The starting design is a 93-residue minibinder that lays one of its strands alongside a strand of its target, a 29.5 kD protein from Nostocales. The target sequence shown may be just one domain of that protein.

Target: MGDDPKTSAPSNIATNSTIFDTTQIAEARSFFQKRWQPPSGLTQTLEYSLTVDVDGSIARILPLNKPAREFIDNTGIPAIGKPFVSGNKSGQNIRIRVVFSPDGKVKTFSESE

Starting design: MLKLKNLKEDQAFVLSFKGVSLDIYRDEEGIVYFVFRLGGKDVYFEKTVPYNKKYLKKDAKKYLEEFRKVFKKYLSEKELKEVYEYFLKKLNQ

Folding the sequences together gives this model.
């Protein structure tokens, strides 16, 4: 059992789209994990809702709590219009919830309603 | 449209109505967070539990009842009723 070339495995387009969205979530987590610098004495998380365009750039940054408004510069969130994750070919923006914790951990979630 | 019963790791089920939000997210460590917020103010109510698909909806409804008690002093009776009914409807979908 050497090589694993299972690219031809049957997968529905909807399943691939879900996997692709999960890829951007993981990329965002990695991007922010490398850059998050918790301020000294921080006791609460910072939470943001990011709207991410199809090219992987940020279209909107929505801080969801007071620490998110106060400490955005510690997060490394890139400027509007700067790509930071892979683009996608679904043609749809996604929303990524990002949670920056005082202990240094970053969590990312695909938002849906 | 995401339904609560289909909540996956690294997904957030987000609801907003009349300045109140309910966010339910499931992390990669198997923890579910229920977070209620009022209007972007720092008034909030949060609960966390281990993920269990069997109890997810039941827990959400239980915490929605607790939200009613906690936010009673911030919302009128009419606002609270409307928000409660909206969230309950969405949780039952």
């Amino acid at each position: 059992m050497g090589d694993d070339p299972k690219t031809s495995a049957p997968s529905n387009i909807a399943t691939n789209s879900t996997i692709f969205d999960t890829t951007q979530i993981a990329e965002a987590r990695s991007f922010f994990q490398k850059r998050w610098q918790p301020p000294s004495g921080l006791t609460q998380t910072l939470e943001y809702s990011l709207t991410v365009d199809v090219d992987g750039s940020i279209a909107r940054i929505l801080p969801l709590n007071k620490p998110a408004r106060e400490f955005i510069d510690n997060t490394g969130i890139p400027a509007i219009g700067k790509p930071f994750v892979s683009g996608n070919k679904s043609g749809q923006n996604i929303r990524i919830r990002v949670v920056f914790s005082p202990d240094g951990k970053v969590k990312t979630f695909s938002e849906s309603e | 449209m995401l339904k609560l019963k289909n909540l996956k790791e690294d997904q957030a089920f987000v609801l907003s109505f009349k300045g109140v939000s309910l966010d339910i997210y499931r992390d990669e460590e198997g923890i579910v967070y229920f977070v209620f917020r009022l209007g972007g103010k720092d008034v909030y109510f949060e609960k966390t539990v281990p993920y269990n698909k069997k109890y997810l909806k039941k827990d959400a409804k239980k915490y929605l009842e607790e939200f009613r008690k906690v936010f009673k002093k911030y919302l009128s009776e009419k606002e609270l009723k409307e928000v409660y009914e909206y969230f309950l409807k969405k949780l039952n979908q």

Every structure and binding effect described here is a computed prediction, and nothing has been measured.

In the binder's first strand, D10, A12 and V14 form backbone hydrogen bonds with target S110 and S112. Around this seam, binder L2 rests against target S112, and binder Y25 lies on target F109 while hydrogen bonding to target E47.

Much of the remaining interface is charged. Binder D10 pairs with target R29, D23 with target R97, D27 with target K107, E29 with target K105 and K107, and D42 with target R69. Binder R37 pairs with target E47, though it also sits near the like charge of target R97.

Each trial makes one or more replacements in the incumbent, the best design so far, and is judged against it.

## Trial 1: Q11K

What happens when Q11K puts a positive charge in the binder's first strand?

Result: The modelled interface deteriorates sharply. Q11 only grazes target F109 and S110, yet the lysine variant has no reliable docked position. Such light contacts do not explain so large an effect.

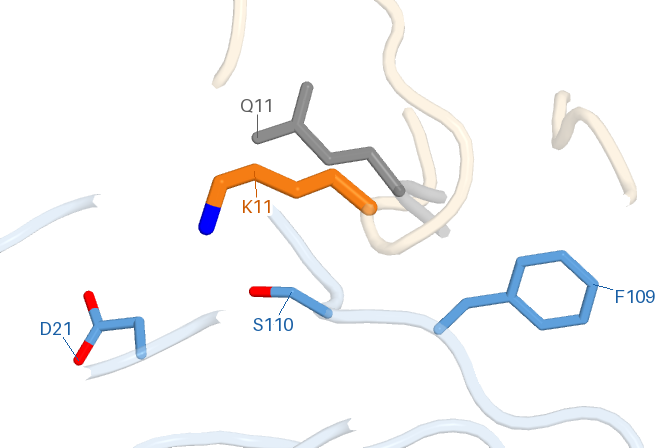
Q11K, laid onto the earlier pose near target D21, F109 and S110, with the old side chain gray, the new one orange and target residues blue, as in all the close-ups. Only one of the repeated predictions is pictured each time, with dashes for its possible hydrogen bonds; the discussion ignores those that don't recur across predictions.

## Trial 2: D27E

Does it matter if D27E lengthens an acidic side chain in the second strand?

Result: The variant is inferior by the score. Glutamate keeps the aspartate's salt bridge to target K107 and its packing against target K107 and F109. However, binder E29 loses its bridges to target K105 and K107, and binder A12 loses contact with target E111. The extra length may disturb the neighbouring charge pairs.

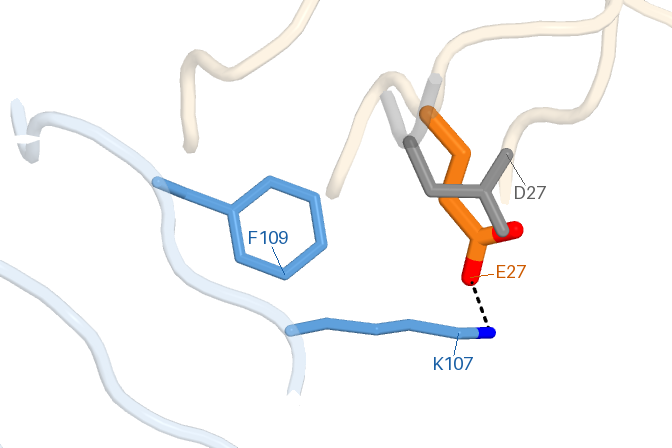
D27E beside target K107 and F109.

## Trial 3: Q11T

How does the design fare with Q11T, a shorter, uncharged side chain in the first strand?

Result: This is a predicted loss, though a milder one than with lysine. Threonine brushes target F109 and S110 just as glutamine does, so the contacts leave the difference unexplained.

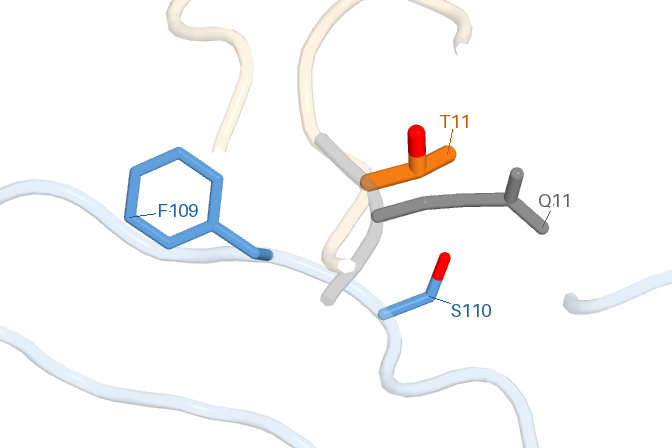
Q11T next to target F109 and S110.

## Trial 4: A12G/E28K

What does A12G/E28K do, removing a methyl group from the first strand and reversing a loop charge?

Result: The predicted loss is large, and no dependable pose emerges. In the incumbent, A12 sits against target E111 and bonds through its backbone to target S110 and S112, while E28 skims target K105. Glycine could loosen the strand and lysine could repel target K105, but this trial cannot separate the two.

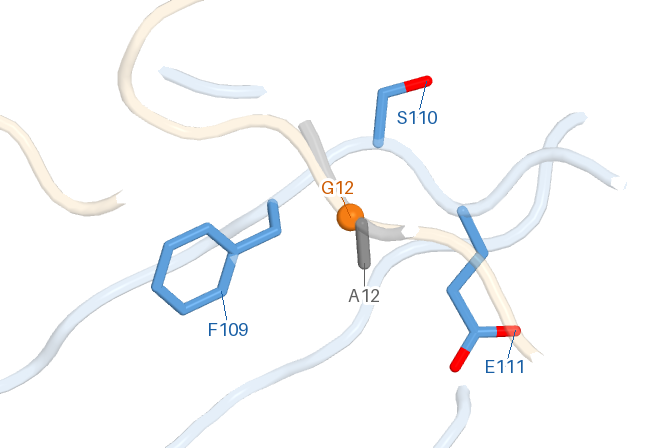
A12G, laid onto the earlier pose, with target F109, S110 and E111.

## Trial 5: Q11P/V14I/D27L

How do the first two strands respond to Q11P/V14I/D27L?

Result: By the score, the variant is far inferior, and its placement is uncertain. Proline lacks a backbone NH and generally suits strands poorly. Isoleucine adds bulk where V14 meets target E111 and E113, and leucine cannot reproduce D27's salt bridge to target K107. Any of these could contribute.

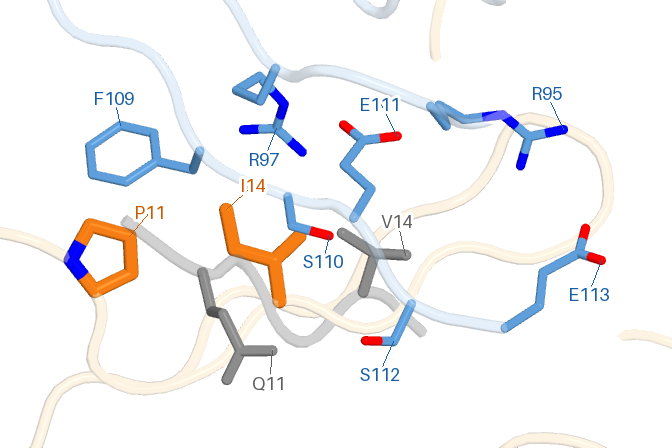
V14I and Q11P with target R95, R97 and F109 through E113.

## Trial 6: Q11R/E28K/R37V

What comes of redistributing the binder's charges with Q11R/E28K/R37V?

Result: The modelled interface deteriorates badly, leaving no trustworthy pose. Valine in the third strand removes R37's proximity to target R97, but also gives up its bridge to target E47. The other replacements add positive charge at lightly contacting positions, one beside the already positive target K105. Their separate effects are unknown.

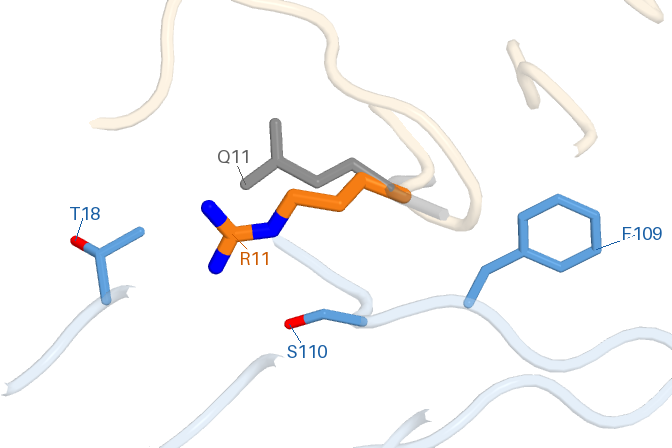
Q11R, laid onto the earlier pose, near target T18, F109 and S110.

## Trial 7: Q11L/Y33W/D42S

What is the effect of Q11L/Y33W/D42S, which changes two strand positions and a loop?

Result: A large predicted loss follows, with no clear docking arrangement. Q11 and Y33 meet the target only lightly, but D42 lies against target K66, hydrogen bonds to its backbone and pairs with target R69. Neutral serine cannot keep that charge pair, which is one possible cause among the replacements.

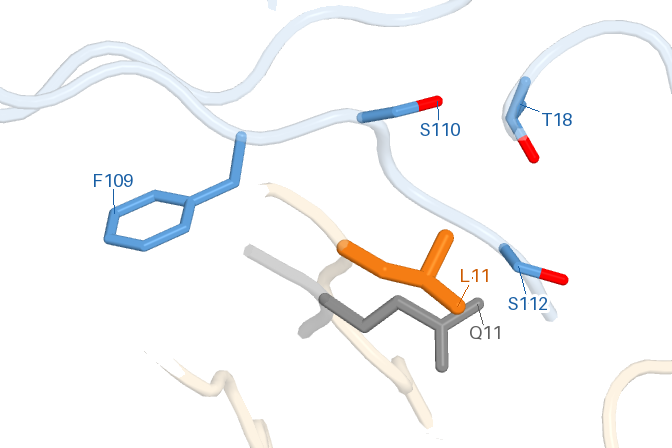
Q11L with target T18, F109, S110 and S112.

## Trial 8: Q11L/F13Y/V14K

How does the first strand take Q11L/F13Y/V14K?

Result: The variant is much inferior by the score and cannot be placed with confidence. F13 originally just reaches target S112, whereas V14 nestles against target E111 and E113. Lysine might seem a natural partner for those glutamates, but target R95 and R97 are also nearby. Repulsion is conceivable, although the other replacements may matter as much.

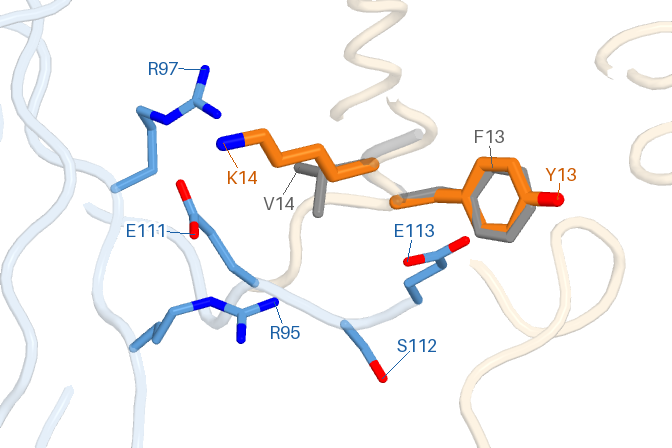
V14K and F13Y, laid onto the earlier pose, with target R95, R97, E111, S112 and E113.

## Trial 9: A12I

What happens when A12I places a larger, branched side chain in the first strand?

Result: The modelled interface deteriorates severely, and no convincing pose remains. Alanine fits against target E111 just where its backbone pairs with target S110 and S112. Isoleucine usually suits strands, so the likelier problem is a lack of room between the two proteins.

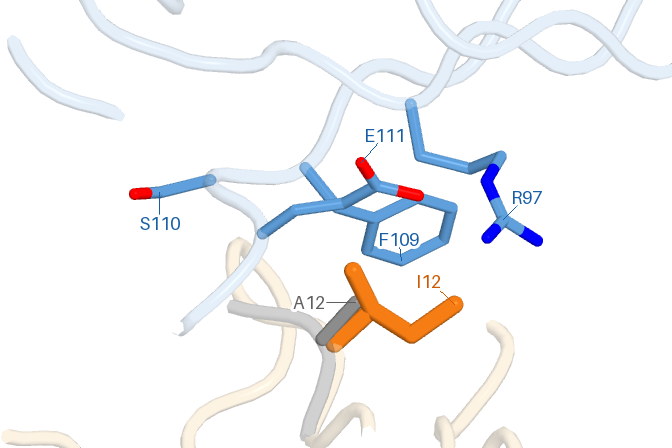
A12I among target R97, F109, S110 and E111.

## Trial 10: K90R

Does K90R, exchanging one positive residue for another in the binder's second helix, make a difference?

Result: It brings a predicted gain and becomes the incumbent. Lysine has no consistent contact with the target, while arginine just reaches target E113. Its broad, charged tip may suit that acidic chain end, though so faint a contact is only a partial explanation.

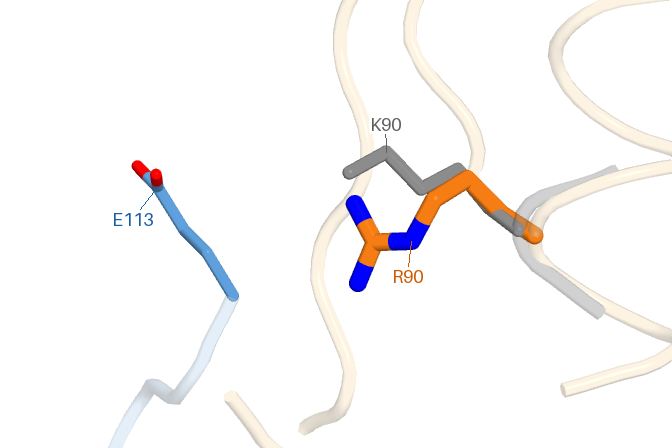
K90R near target E113.

## Trial 11: Q11N/A12H/F13Y

What follows from Q11N/A12H/F13Y, a run of consecutive replacements in the first strand?

Result: The predicted loss is large, with no credible pose. In the current incumbent, Q11 hydrogen bonds to target S112, which the shorter asparagine might not reach. Histidine could crowd the site of A12, as isoleucine seems to, and tyrosine adds a hydroxyl where F13 grazes target S112 and E113. None is tested alone.

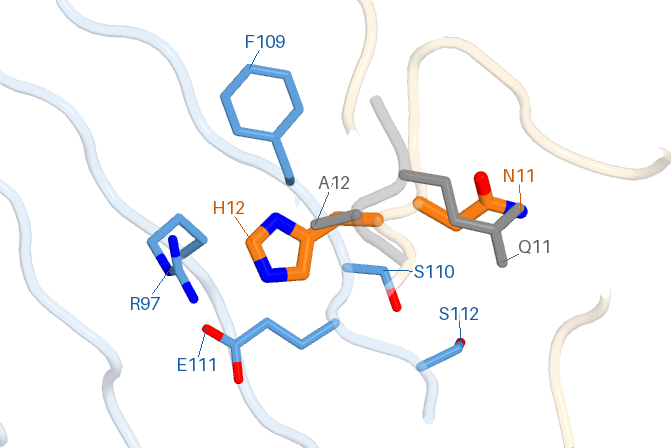
A12H and Q11N, laid onto the earlier pose, with target R97 and F109 through S112.

## Trial 12: L2F/Y44F

What does L2F/Y44F do, placing phenylalanine near the binder's N terminus and in its fourth strand?

Result: The modelled interface improves, and both replacements join the incumbent. L2 lies against target S112 and forms a backbone hydrogen bond with target E113, while F2 packs against both residues, plausibly helped by its broad ring. Binder position 44 only skims target Q44 before and after.

Elsewhere, binder R90 gains a hydrogen bond to the backbone of target E113, and binder E28 switches its salt bridge from target K105 to target R29. The gain belongs to the pair of replacements.

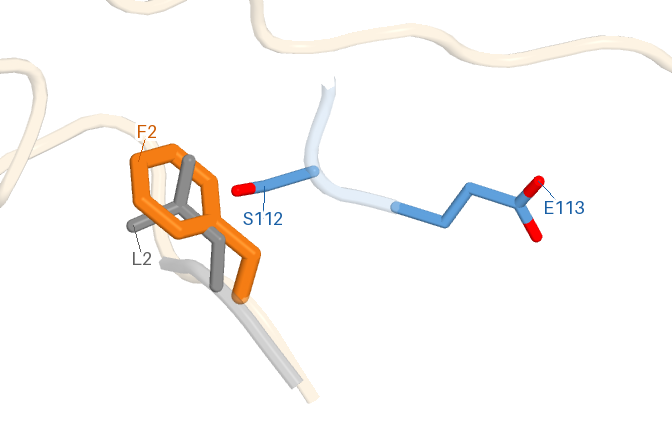
L2F against target S112 and E113.

## Trial 13: A12G

What does A12G do on its own in the first strand?

Result: By the score it is far inferior. Glycine keeps the backbone bonds to target S110 and S112 but loses alanine's packing on target F109 and E111. Binder F2 and Q11 also lose interactions with target S112, and binder V14 with target E113, despite some new contacts elsewhere. Taken with A12I, this suggests a space that a methyl group fills well.

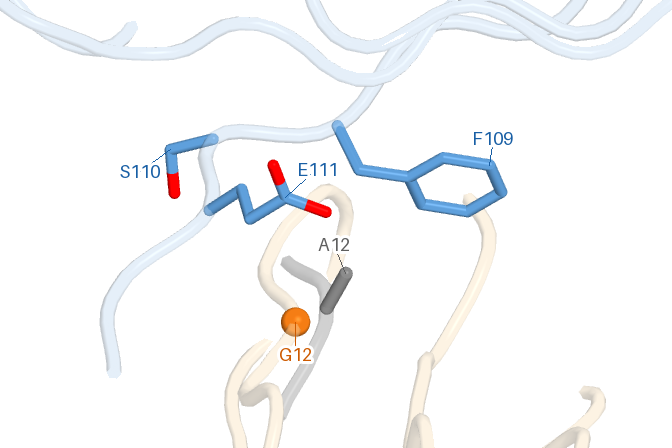
A12G with target F109, S110 and E111.

## Trial 14: V14I/K18G/L38A

How does V14I/K18G/L38A fare, enlarging one side chain and trimming two?

Result: There is a large predicted loss, and the binder docks differently. I14 keeps the backbone bond to target S112 and contact with target E111, but now meets target R97 and F109 instead of E113. Binder positions 18 and 38 have no persistent target contact in either design, although trimming them could affect the binder's own fold.

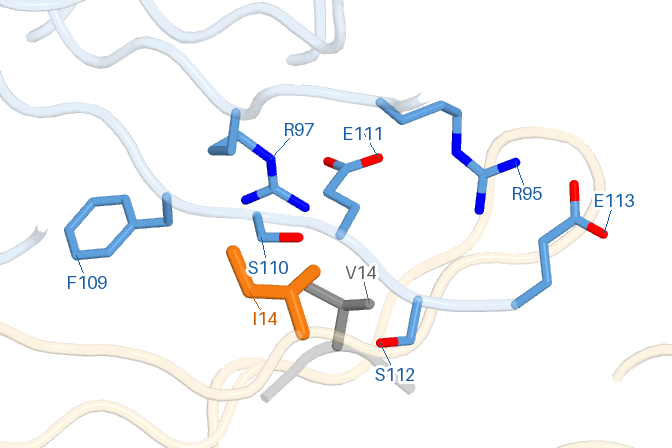
V14I with target R95, R97 and F109 through E113.

## Trial 15: E28Y/Y33D/E46K

What is the outcome of E28Y/Y33D/E46K, spread over a loop and the third and fourth strands?

Result: The variant is superior by the score and takes over as incumbent. E28's salt bridge to target R29 gives way to tyrosine packing on that residue, a common arrangement for an aromatic ring and an arginine. D33 drops Y33's faint contact with target K107, and binder position 46 has no lasting contact either way.

Binder Y25 gains packing on target E47, while binder D10 loses it on target I25 and binder A12 on target E111. Y28 offers the most visible explanation, but its contribution is not isolated.

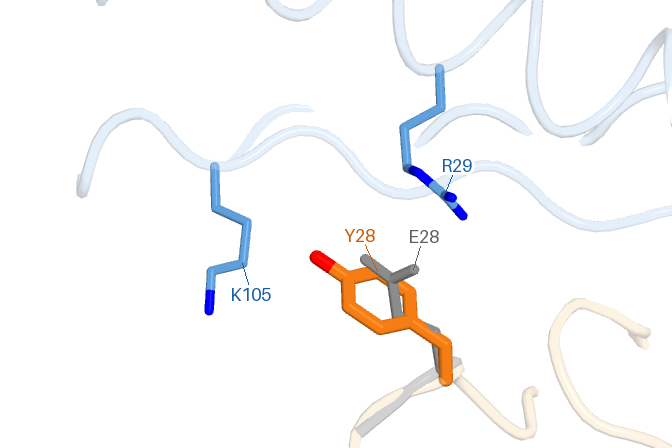
E28Y with target R29 and K105.

## Trial 16: F2W/Q11M

What happens with F2W/Q11M, a larger ring near the N terminus and a less polar first strand?

Result: The modelled interface deteriorates. W2 still rests on target S112 but lacks F2's packing and backbone bond with target E113. Methionine gives up Q11's hydrogen bond to target S112 and merely brushes target F109 and S110. Binder Y28 gains a hydrogen bond to target R29, but binder D10 loses its bridge there. Either replacement could be responsible.

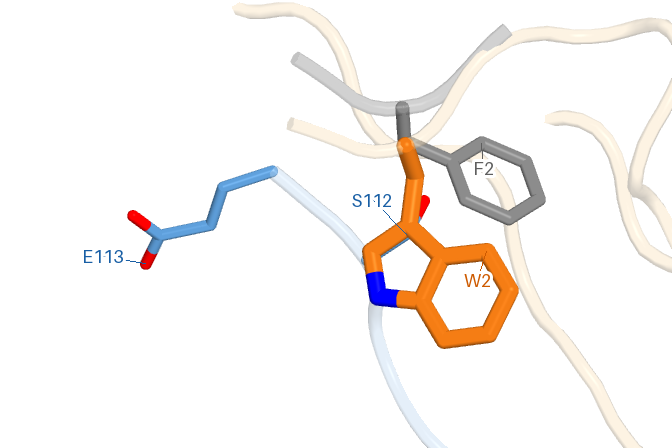
F2W beside target S112 and E113.

## Trial 17: F2L/F13Y/R26N

How does F2L/F13Y/R26N compare, restoring the original leucine while changing the first two strands?

Result: It gives a predicted loss. L2 keeps the backbone bond to target E113 but no longer packs on it, and Y13 also loses the packing F13 had there. Binder V14 and R90 let go of the same residue, and binder E29 loses its bridge to target K107. Binder position 26 stays in light contact with target F109. The looser hold on target E113 is a plausible cause.

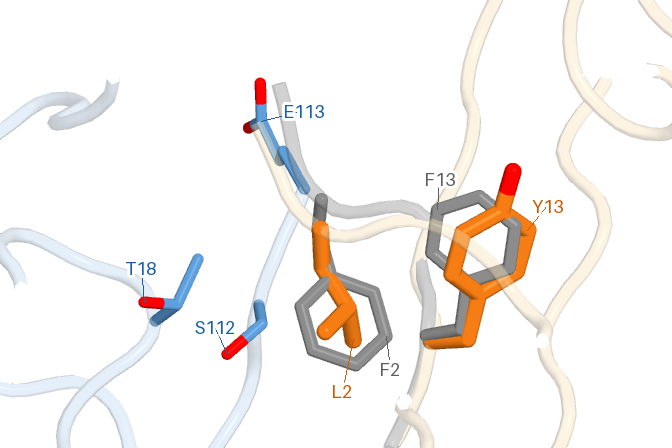
F2L and F13Y with target T18, S112 and E113, the old binder laid onto the new pose.

## Trial 18: A12G/F13A/E29R

What comes of A12G/F13A/E29R, which shrinks two first-strand side chains and reverses a loop charge?

Result: The variant is far inferior by the score and adopts another pose. G12 bonds to the backbone of target T108 and S110 rather than S110 and S112, so the strand pairing has slipped. A13 loses F13's contact with target E113, and binder R29 keeps neither of E29's bridges to target K105 and K107. Glycine at this position is costly alone, but the others may add to the loss.

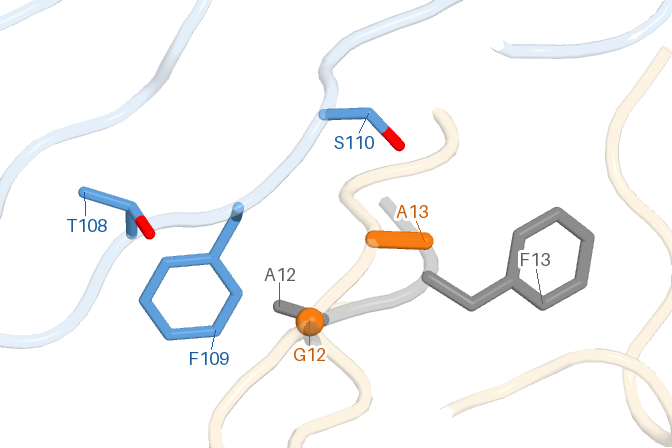
A12G and F13A with target T108, F109 and S110, the old binder laid onto the new pose.

## The final design

The best design overall comes from trial 15 and carries L2F/E28Y/Y33D/Y44F/E46K/K90R. Its modelled interface is confidently placed and far superior to the starting one by the score.

Final design: MFKLKNLKEDQAFVLSFKGVSLDIYRDYEGIVDFVFRLGGKDVFFKKTVPYNKKYLKKDAKKYLEEFRKVFKKYLSEKELKEVYEYFLKRLNQ

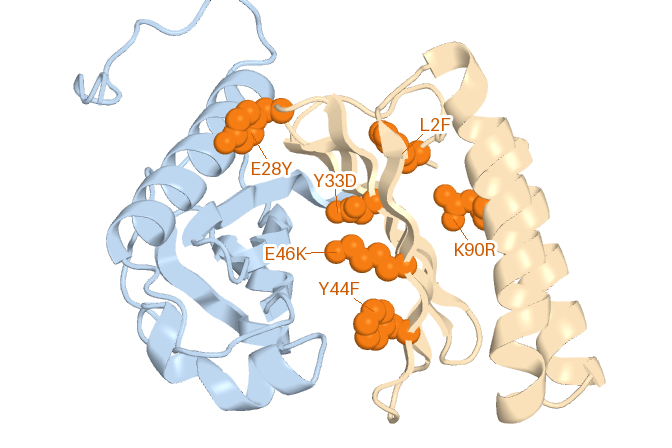
The final complex, with the target pale blue, the binder pale orange and side chains that differ from the start shown as orange spheres.

## What this target wants

The predictions favor a binder strand paired with target S110 and S112 through binder positions 10, 12 and 14. Alanine suits position 12, where both glycine and isoleucine bring large predicted losses. Glutamine at 11 outperforms lysine and threonine and hydrogen bonds to target S112 in the final model. F13 and V14 look worth keeping, though they are only ever changed in combination.

Around target E113, the favored design has binder F2, F13 and V14 packing against the chain end, and binder R90 bonding to its backbone. Aromatic rings also suit the surfaces nearby, with binder Y25 on target E47, R97 and F109, and binder Y28 on target R29. The support for F2 and Y28 comes from grouped replacements.

Finally, the predictions favor keeping acidic binder residues at 10, 23, 27, 29 and 42 opposite the target's arginines and lysines, and binder R37 opposite target E47. Length appears to matter as well as charge, since aspartate is preferred over glutamate at 27. They argue against crowding or loosening the paired strand, and against combinations that remove these charge pairs.